The binder covers a surface made mostly of β-strands and their connecting loops, where exposed aromatic side chains lie among many acidic ones. This target is a MORN repeat variant from Saccharopolyspora, possibly a single domain of it, and the binder is an antibody Fv.

Target sequence: MNEIRVDEDDTEMDETGRVFYQDEPFTGVTVEKARDGSVVSTYSYFAGYPDGPFKEWRSNDQPREEGTMRDGRPVGILREWHPHGQLATETEFDDHGSLIRKNSWTEDGTPD

Starting design: VH: QVQLVQSGAEVKKPGASVKVSCKASGYISRFNITNWMRQAPGQGLEWMGWIIWKRGKTTYADKFQGRVTFTLDTSISTAYMELSRLRSDDTAVYYCARSWTGITAYPDYWGQGTLVTVSS VL: DVVMTQSPLSLPVTLGQPASISCRSSQSLLNDGGYTLLHWYLQKPGQSPQLLIYLVSKRASGVPDRFSGSGSGTDFTLKISRVEAEDVGVYYCMQSLQLPLTFGQGTKLEIK

Structure prediction before any mutation:
């Protein structure tokens, strides 16, 4: 996969959700930054659709969410965290984006 | 398991507006799409349009262009559909439904529906 | 717009017997990646529609194996090998190749 990294603000999205950079379907990674310059997300694309790893952060390197996409759909395990760093959910998807199972935890780590 | 819970039934007069909410309880990615459909009594399903959570990109079916607005509140995982200048033939059950993008851009989980009755 | 045409529109069936529903699109539903973007939904009486079959032949989670889908190009079929009382409702085909998304007229399956 080509590792071109671009600012998300320099990309465009069409009506179908396909992402373009400089008028071409985008392959690479978008980086979204907050006003203070901190990175709040990275998303991987192939031919304009989500494909590969993605991450989102709250602040101070605190994770919010991460997972993997394939051709516009989730695959494998996607994870979300509570604001204080405790794992909140693990959601498992099959190779076609259908939900297989979801596990949740409270802010203190108790299964929900 | 994703659940989509819609706001309750509404009774409106012609000329009014209605705003239907659709709250997701479960995983919602910024790559999700919220579809809006409606079904008039005894009729089939009609796609009204969709909103893509990433960037809030909207597409409206031509029939509704100019009368419908889709919005998102990402902090509470909720999508909204507002339909203005209501007419009696807008009486229908309104559904939200989730999809992904790409080849999986088909509604997979549907809300319970919201009956909107427009009566003079 | 892609026009989806179902037949029959009304399908009375004896319990335990097979049922077959046809759907025809006004153009091929094959995309440039080799996928055919045709899906089936069931709306049971008083309920929301539910996804039954996606991508022509794949059963959604929890859908019994007595349901099968087939077809290609513009001609598609949904089959129920042995109809049960819980299968009553209206069946819709739907295409996701192009916006607007379009549904067939529906086929009302009922027990005679």
């Amino acid at each position: 996969m080509n590792e071109i990294r671009v600012d998300e603000d320099d990309t465009e999205m069409d009506e179908t959700g396909r992402v373009f950079y400089q008028d071409e379907p985008f392959t690479g990674v978008t980086v979204e930054k907050a006003r203070d310059g901190s990175v709040v997300s990275t998303y991987s694309y192939f031919a304009g659709y989500p494909d590969g790893p993605f991450k989102e952060w709250r602040s101070n390197d605190q994770p919010r969410e991460e997972g993997t996409m394939r051709d516009g759909r989730p695959v494998g395990i996607l994870r979300e965290w509570h604001p204080h760093g405790q794992l909140a959910t693990e959601t498992e998807f099959d190779d076609h984006g259908s939900l297989i199972r979801k596990n949740s935890w409270t802010e203190d780590g108790t299964p929900d | 398991q994703v659940q989509l819970v819609q706001s309750g039934a509404e009774v409106k007069k012609p000329g009014a507006s209605v705003k239907v909410s659709c709250k997701a309880s479960g995983y919602i990615s910024r790559f999700n799409i919220t579809n809006w459909m409606r079904q008039a009594p005894g009729q089939g399903l009609e796609w009204m349009g969709w909103i893509i959570w990433k960037r809030g990109k909207t597409t409206y079916a031509d029939k509704f262009q100019g009368r419908v607005t889709f919005t998102l509140d990402t902090s509470i995982s909720t999508a909204y559909m507002e339909l203005s200048r209501l007419r009696s033939d807008d009486t229908a059950v309104y559904y939200c439904a989730r999809s992904w993008t790409g080849i999986t851009a088909y509604p997979d989980y549907w809300g319970q529906g919201t009956l909107v009755t427009v009566s003079s | 717009d892609v026009v989806m045409t179902q037949s029959p529109l009304s399908l009375p069936v004896t319990l335990g017997q097979p049922a077959s529903i046809s759907c025809r699109s006004s153009q091929s539903l094959l995309n440039d990646g080799g996928y055919t973007l045709l899906h089936w939904y069931l709306q049971k009486p008083g309920q929301s529609p539910q996804l039954l079959i996606y991508l022509v032949s794949k059963r959604a989670s929890g859908v019994p194996d007595r349901f099968s889908g087939s077809g290609s190009g513009t001609d598609f079929t949904l089959k129920i090998s042995r109809v049960e009382a819980e299968d009553v409702g209206v069946y819709y085909c739907m295409q996701s190749l192009q916006l607007p998304l379009t549904f067939g007229q529906g086929t009302k399956l009922e027990i005679k």

Every structure and outcome here is computed, and none comes from a binding measurement. Numbering is sequential along each chain, without an antibody numbering scheme. Binder residues are marked VH or VL, and unmarked residues belong to the target. Each candidate is made from and compared with the baseline, the best design so far.

## Candidate 1

Problem: VH Tyr109, in CDR-H3, only grazes the target's Leu99. What does VH p.Tyr109Leu do?

Solution: The candidate ranks level with the baseline and is set aside. The leucine has no lasting contact with the target, which suggests that this position contributes little.

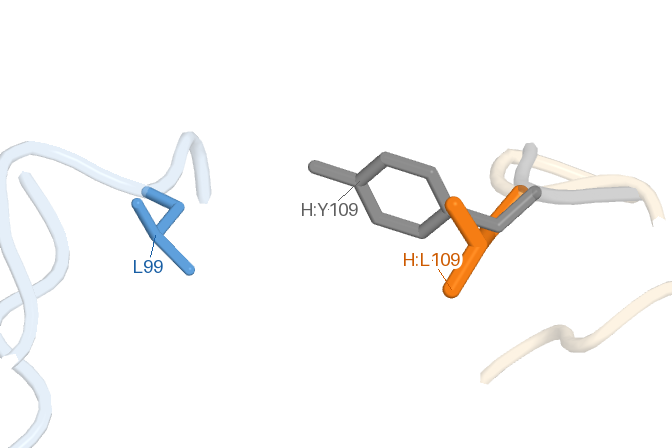
VH p.Tyr109Leu near target Leu99, with the old side chain gray, the new one orange and the target blue. Dashes in these pictures mark polar contacts in a single prediction; some don't hold up in repeat predictions, and the text doesn't count them.

## Candidate 2

Problem: VH Lys54 forms a salt bridge with Glu8 and touches Tyr43, VH Thr104 rests on Arg73, and VL Leu99 meets Glu15. How does VH p.Lys54Ile + VH p.Thr104Tyr + VL p.Leu99Lys fare?

Solution: It scores about the same, and the baseline stays. VH Ile54 keeps Tyr43 but loses the bridge, VH Tyr104 adds Asp71, and VL Lys99 still meets Glu15. Gains and losses may cancel.

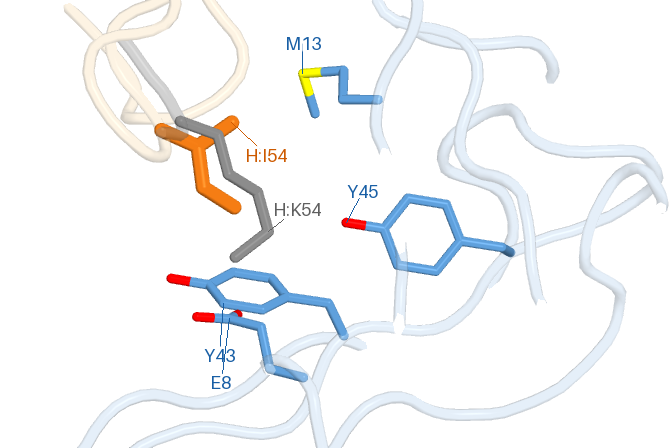
VH p.Lys54Ile with target Glu8, Met13, Tyr43 and Tyr45.

## Candidate 3

Problem: In CDR-H1, VH Arg30 makes salt bridges to Glu32 and Glu56. What follows from VH p.Arg30Lys?

Solution: The ranking hardly moves, so arginine remains. Lysine pairs with Glu32 alone, and keeping a positive charge beside this acid may be enough.

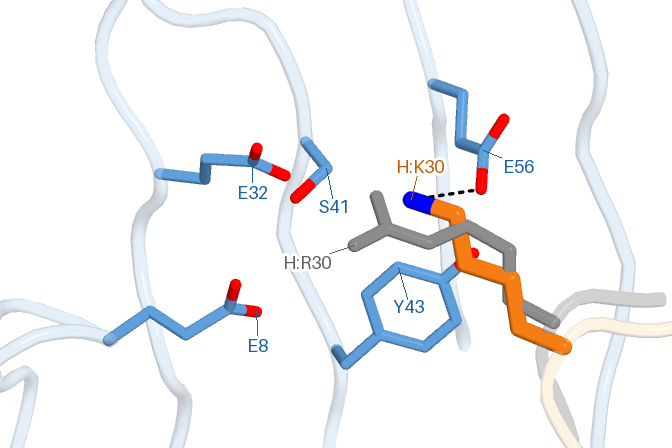
VH p.Arg30Lys with target Glu8, Glu32 and Glu56.

## Candidate 4

Problem: VH Gly26 in CDR-H1 brushes Lys102, while VL Gly33 in CDR-L1 has no stable contact. Where does VH p.Gly26Glu + VL p.Gly33Phe rank?

Solution: It ranks higher and becomes the baseline. VH Glu26 forms a salt bridge with Lys102, and both VL Phe33 and VH Ile103 now lie against Tyr49. Charge pairing or covering the aromatic ring could help, but this comparison cannot separate them.

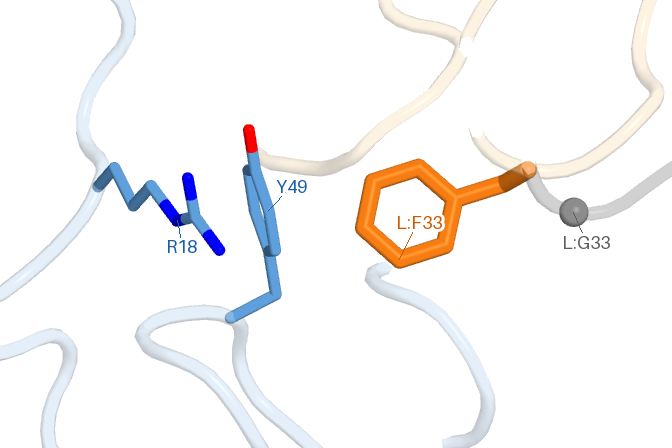
VL p.Gly33Phe with target Arg18 and Tyr49.

## Candidate 5

Problem: VH Thr101, in CDR-H3, sits against Gly17 and Pro50. What is the effect of VH p.Thr101Val?

Solution: The candidate scores above the baseline and replaces it. Valine keeps those contacts and adds Tyr49. A methyl in place of the hydroxyl probably suits this nonpolar patch, although the binder also shifts and VH Glu26 loses its salt bridge.

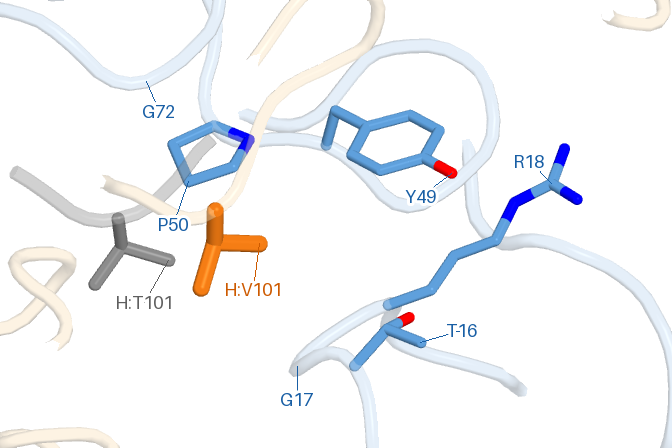
VH p.Thr101Val with target Gly17, Tyr49 and Pro50.

## Candidate 6

Problem: VH Lys54 pairs with Glu8 and touches Met13. VH Trp100 hydrogen-bonds to the Asp71 backbone and lies along Gly72 and Arg73. What comes of VH p.Lys54Asp + VH p.Trp100Leu?

Solution: The result is roughly a tie, and the baseline stands. VH Asp54 keeps Met13 and VH Leu100 keeps Gly72 and Arg73, without the old polar bonds. New hydrogen bonds from VH Arg55 to Thr11 and VH Tyr106 to Arg73 may compensate.

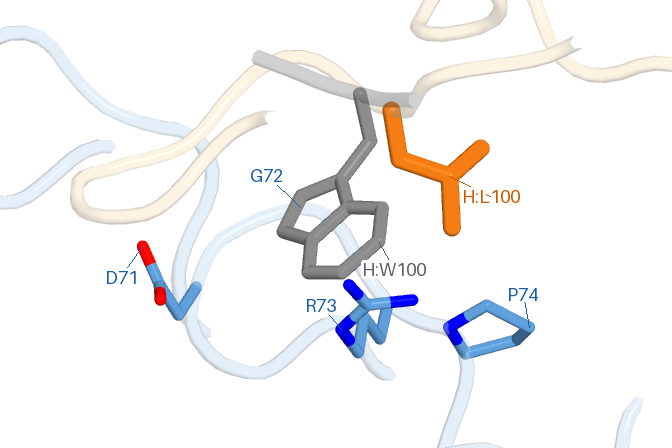
VH p.Trp100Leu with target Asp71, Gly72, Arg73 and Pro74.

## Candidate 7

Problem: VH Trp100 contacts the loop from Asp71 to Arg73, whereas VH Ala105 has no regular partner. How does VH p.Trp100Leu + VH p.Ala105Thr compare?

Solution: It is inferior by the score and is dropped. Leucine sits as it does in candidate 6, and VH Thr105 gains no contact. The branched threonine might disturb CDR-H3, but it is not tested alone, and the contacts do not explain the decline.

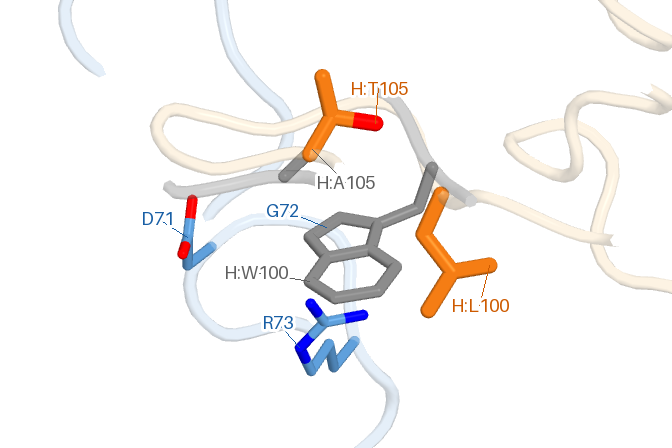
VH p.Trp100Leu + VH p.Ala105Thr with target Asp71, Gly72 and Arg73.

## Candidate 8

Problem: VH Tyr27, in CDR-H1, hydrogen-bonds to Glu65 and leans on it and Leu78. What happens with VH p.Tyr27Trp?

Solution: This candidate ranks lower, so tyrosine stays. Tryptophan preserves those contacts and reaches Glu80, but VH Arg55 loses its bridge to Glu8 and VH Trp100 its bond to Asp71. Fitting the larger ring may unsettle other parts of the interface.

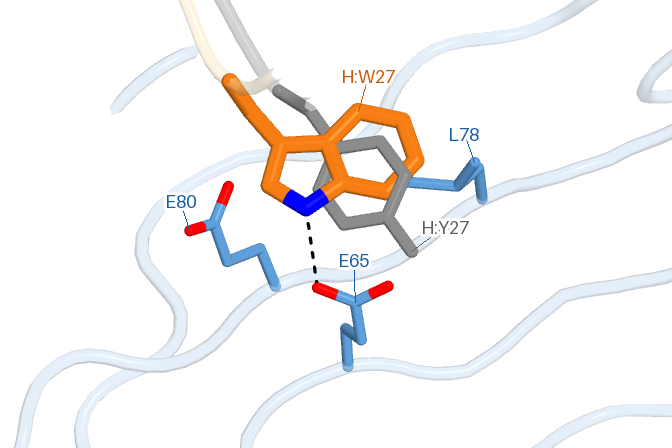
VH p.Tyr27Trp with target Glu65, Leu78 and Glu80, the old binder overlaid on the new pose.

## Candidate 9

Problem: VL Phe33 rests against Ala47 and Tyr49. How does VL p.Phe33Met score?

Solution: It scores below the baseline and is not kept. Methionine holds Ala47 but loses Tyr49, as does VH Val101. A flat ring seems better suited to covering that tyrosine than a flexible chain.

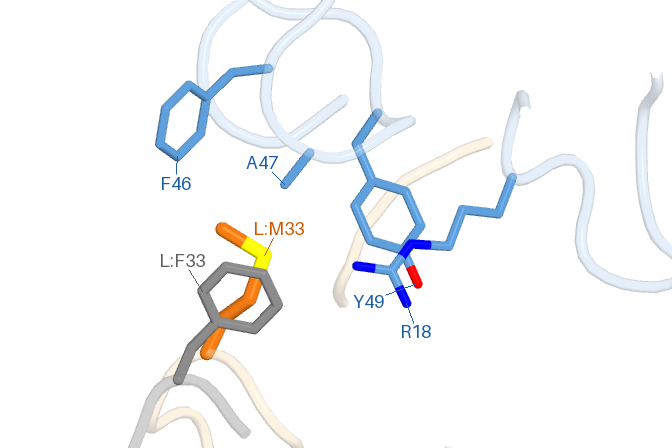
VL p.Phe33Met with target Arg18, Phe46, Ala47 and Tyr49.

## Candidate 10

Problem: VH Ile33 skims Thr16, VH Gly102 lightly meets Tyr49 and Asp71, and VL Leu99 contacts Glu15 and Thr16. What does VH p.Ile33Met + VH p.Gly102Pro + VL p.Leu99Arg bring?

Solution: It ranks far lower and is discarded. VL Arg99 gains a salt bridge to Glu15, VH Pro102 touches Thr16, and VH Met33 has no steady partner. Elsewhere, bridges to Glu8 and Glu56 disappear. Proline may restrict a CDR-H3 shape that glycine allows, though any of the swaps could be responsible.

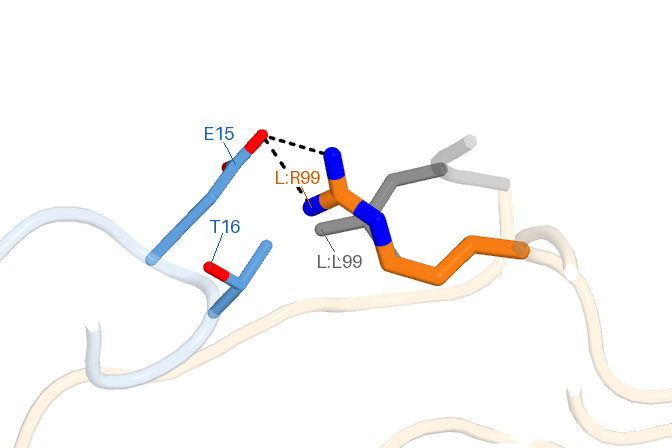
VL p.Leu99Arg with target Glu15 and Thr16.

## Candidate 11

Problem: VH Glu26 now only grazes the target's Leu99. VH Lys54 contacts Glu8 and Met13, and VH Trp100 the loop from Asp71 to Arg73. Where does VH p.Glu26Gly + VH p.Lys54Asp + VH p.Trp100Leu stand?

Solution: Superior by the score, it becomes the baseline. VH Gly26 makes no lasting contact, VH Leu100 lies on Gly72 and Arg73, and VH Asp54 touches Met13 while sitting near the like charge of Glu8. Only the glycine distinguishes this from candidate 6, so it appears to help in this setting, perhaps through backbone freedom in CDR-H1. Nearby, VH Tyr27 gains Met69 and VH Arg30 bonds to Ser41.

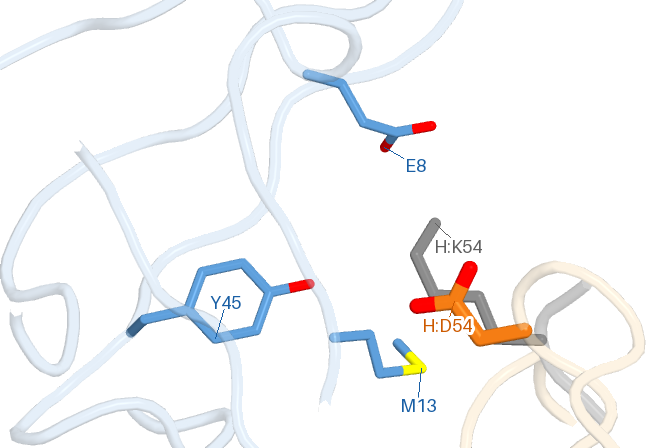
VH p.Lys54Asp with target Glu8, Met13 and Tyr45.

## Candidate 12

Problem: VH Phe31, in CDR-H1, nestles among Tyr43, Tyr45, Pro50 and Met69. What does VH p.Phe31Met change?

Solution: The two designs rank about equally, and phenylalanine is retained. Methionine keeps all these partners except Tyr45, suggesting that nonpolar bulk matters more here than a ring.

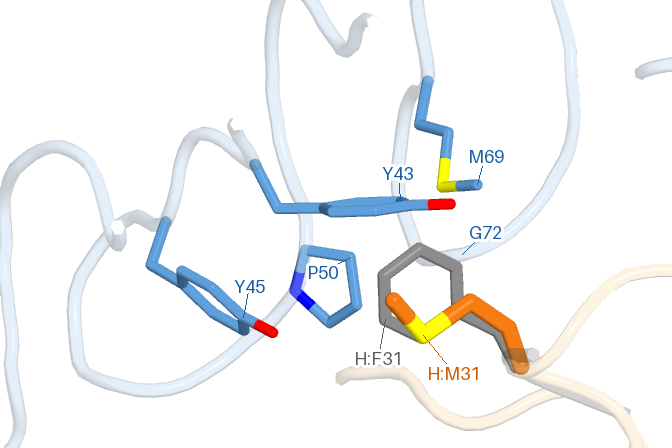
VH p.Phe31Met with target Tyr43, Tyr45, Pro50 and Met69.

## Candidate 13

Problem: VH Tyr27 bonds to Glu65 and contacts Met69, Pro74, Leu78 and Phe93. VH Thr104 bonds to Asp71, and VL Phe33 covers Ala47 and Tyr49. How does VH p.Tyr27Ile + VH p.Thr104Tyr + VL p.Phe33Leu perform?

Solution: It scores far below the baseline, which stays. VH Ile27 retains only Leu78 and VL Leu33 loses its hold, while VH Tyr104 touches Asp71 and bonds to Arg73. Removing the rings at VH 27 and VL 33 is the likelier cause, since VH Tyr104 also appears in the neutral candidate 2.

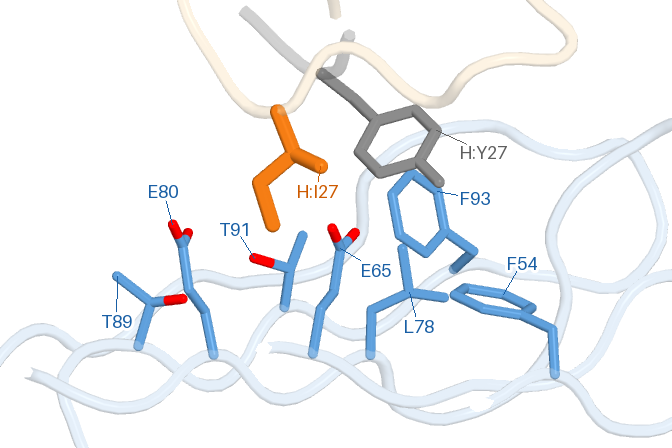
VH p.Tyr27Ile with target Glu65, Leu78 and Phe93, the old binder overlaid on the new pose.

## Candidate 14

Problem: VH Phe31 fills the patch around Tyr43 and Pro50, and VH Arg55 in CDR-H2 hydrogen-bonds to Thr11 and lies against Met13. What results from VH p.Phe31Asp + VH p.Arg55Gly?

Solution: The pair ranks lower and is left behind. VH Asp31 touches only Pro50, and VH Gly55 loses the arginine's contacts. An acid probably suits this nonpolar patch poorly, and removing a positive charge near an acidic target may add to the cost.

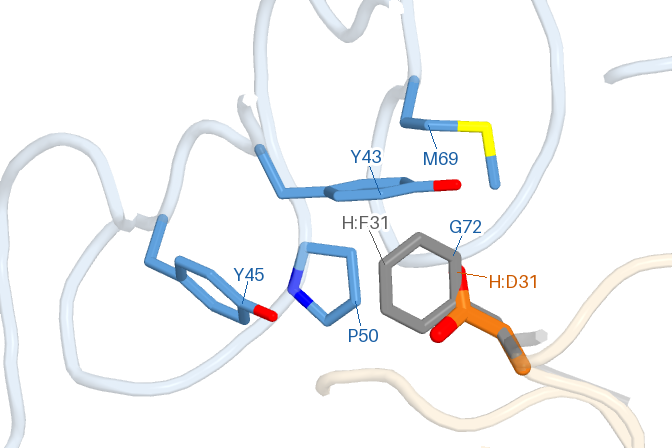
VH p.Phe31Asp with target Tyr43, Tyr45, Pro50 and Met69.

## Candidate 15

Problem: VH Thr59 in CDR-H2 just reaches Glu15, and VH Leu100 lies along Gly72 and Arg73. How does VH p.Thr59Ile + VH p.Leu100Pro rank?

Solution: It is on a par with the baseline and is not adopted. VH Ile59 settles against Glu15, VH Pro100 keeps the leucine's partners, and the CDR-H3 backbone gains hydrogen bonds to the target loop. These added contacts bring no clear benefit, but VH 100 appears tolerant.

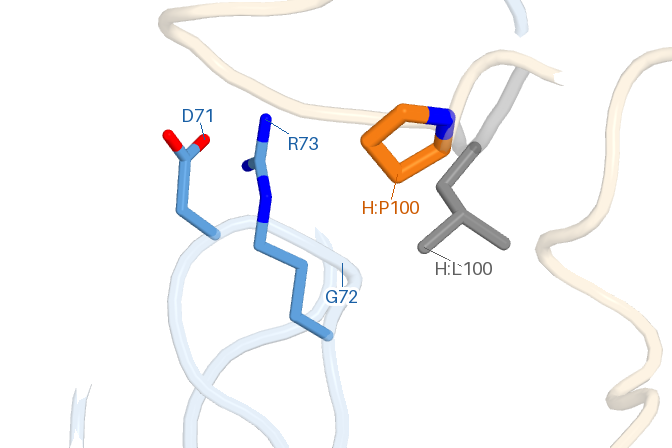
VH p.Leu100Pro with target Asp71, Gly72 and Arg73.

## Candidate 16

Problem: VH Tyr106, in CDR-H3, has a glancing contact with Arg73. What is the outcome of VH p.Tyr106Phe?

Solution: The score is essentially unchanged, and so the baseline holds. Phenylalanine makes no persistent contact, so the hydroxyl seems dispensable.

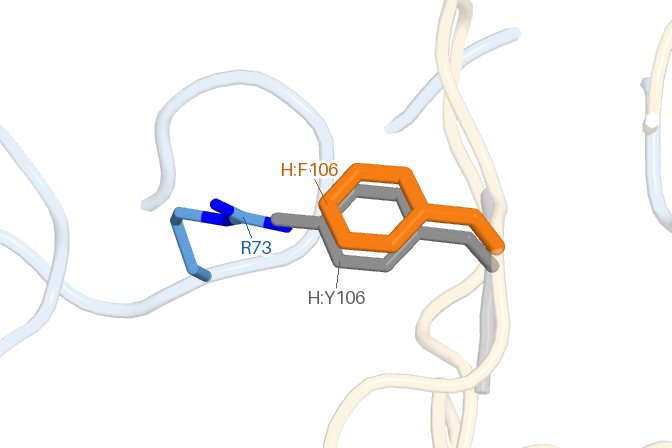
VH p.Tyr106Phe with target Arg73.

## Candidate 17

Problem: VH Tyr27 bonds to Glu65 and covers the nonpolar patch around Leu78. VH Arg30 pairs with Glu8 and Glu32, bonds to Ser41 and touches Tyr43. What does VH p.Tyr27Lys + VH p.Arg30Leu do?

Solution: By the score it is far inferior, and neither swap is kept. VH Lys27 forms a salt bridge with Glu65 but gives up the nonpolar contacts, while VH Leu30 retains only Tyr43. The new charge pair apparently cannot offset these combined losses.

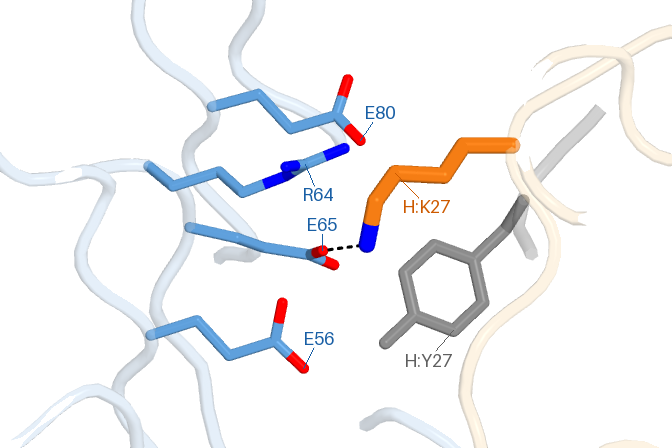
VH p.Tyr27Lys with target Glu56, Glu65 and Glu80, the old binder overlaid on the new pose.

## The resulting design

Candidate 11 is the best overall and ranks far higher than the start, with a confidently predicted interface. It differs from the start by VH p.Lys54Asp + VH p.Trp100Leu + VH p.Thr101Val + VL p.Gly33Phe.

Final design: VH: QVQLVQSGAEVKKPGASVKVSCKASGYISRFNITNWMRQAPGQGLEWMGWIIWDRGKTTYADKFQGRVTFTLDTSISTAYMELSRLRSDDTAVYYCARSLVGITAYPDYWGQGTLVTVSS VL: DVVMTQSPLSLPVTLGQPASISCRSSQSLLNDFGYTLLHWYLQKPGQSPQLLIYLVSKRASGVPDRFSGSGSGTDFTLKISRVEAEDVGVYYCMQSLQLPLTFGQGTKLEIK

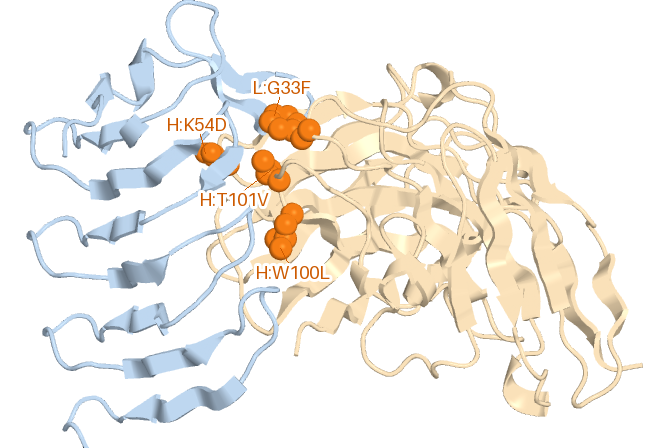
The whole final complex, with the target pale blue, the binder pale orange and side chains that differ from the start as orange spheres.

## What this target wants

The predictions favor a binder that covers the nonpolar patches and offers polar partners to the surrounding acids. CDR-H1 carries much of the modelled interface. It does best with tyrosine at VH 27, between Glu65 and the Leu78 patch, a positive arginine or lysine at VH 30 beside Glu32, and a bulky nonpolar residue such as phenylalanine or methionine at VH 31.

Around Tyr49 and Pro50, the predictions prefer valine to threonine at VH 101 and phenylalanine to methionine at VL 33. VH Arg55 supplies hydrogen bonds to Thr11, and glycine is preferred to glutamate at VH 26 in the final setting. VH 54, 100, 106 and 109 appear more permissive.

The predictions disfavor tryptophan at VH 27. On the less certain evidence of combined swaps, they also argue against losing that position's ring, removing the positive charge at VH 30 or 55, and placing an acid at VH 31, proline at VH 102 or threonine at VH 105. A new salt bridge does not ensure better predicted binding when existing contacts are lost along with it.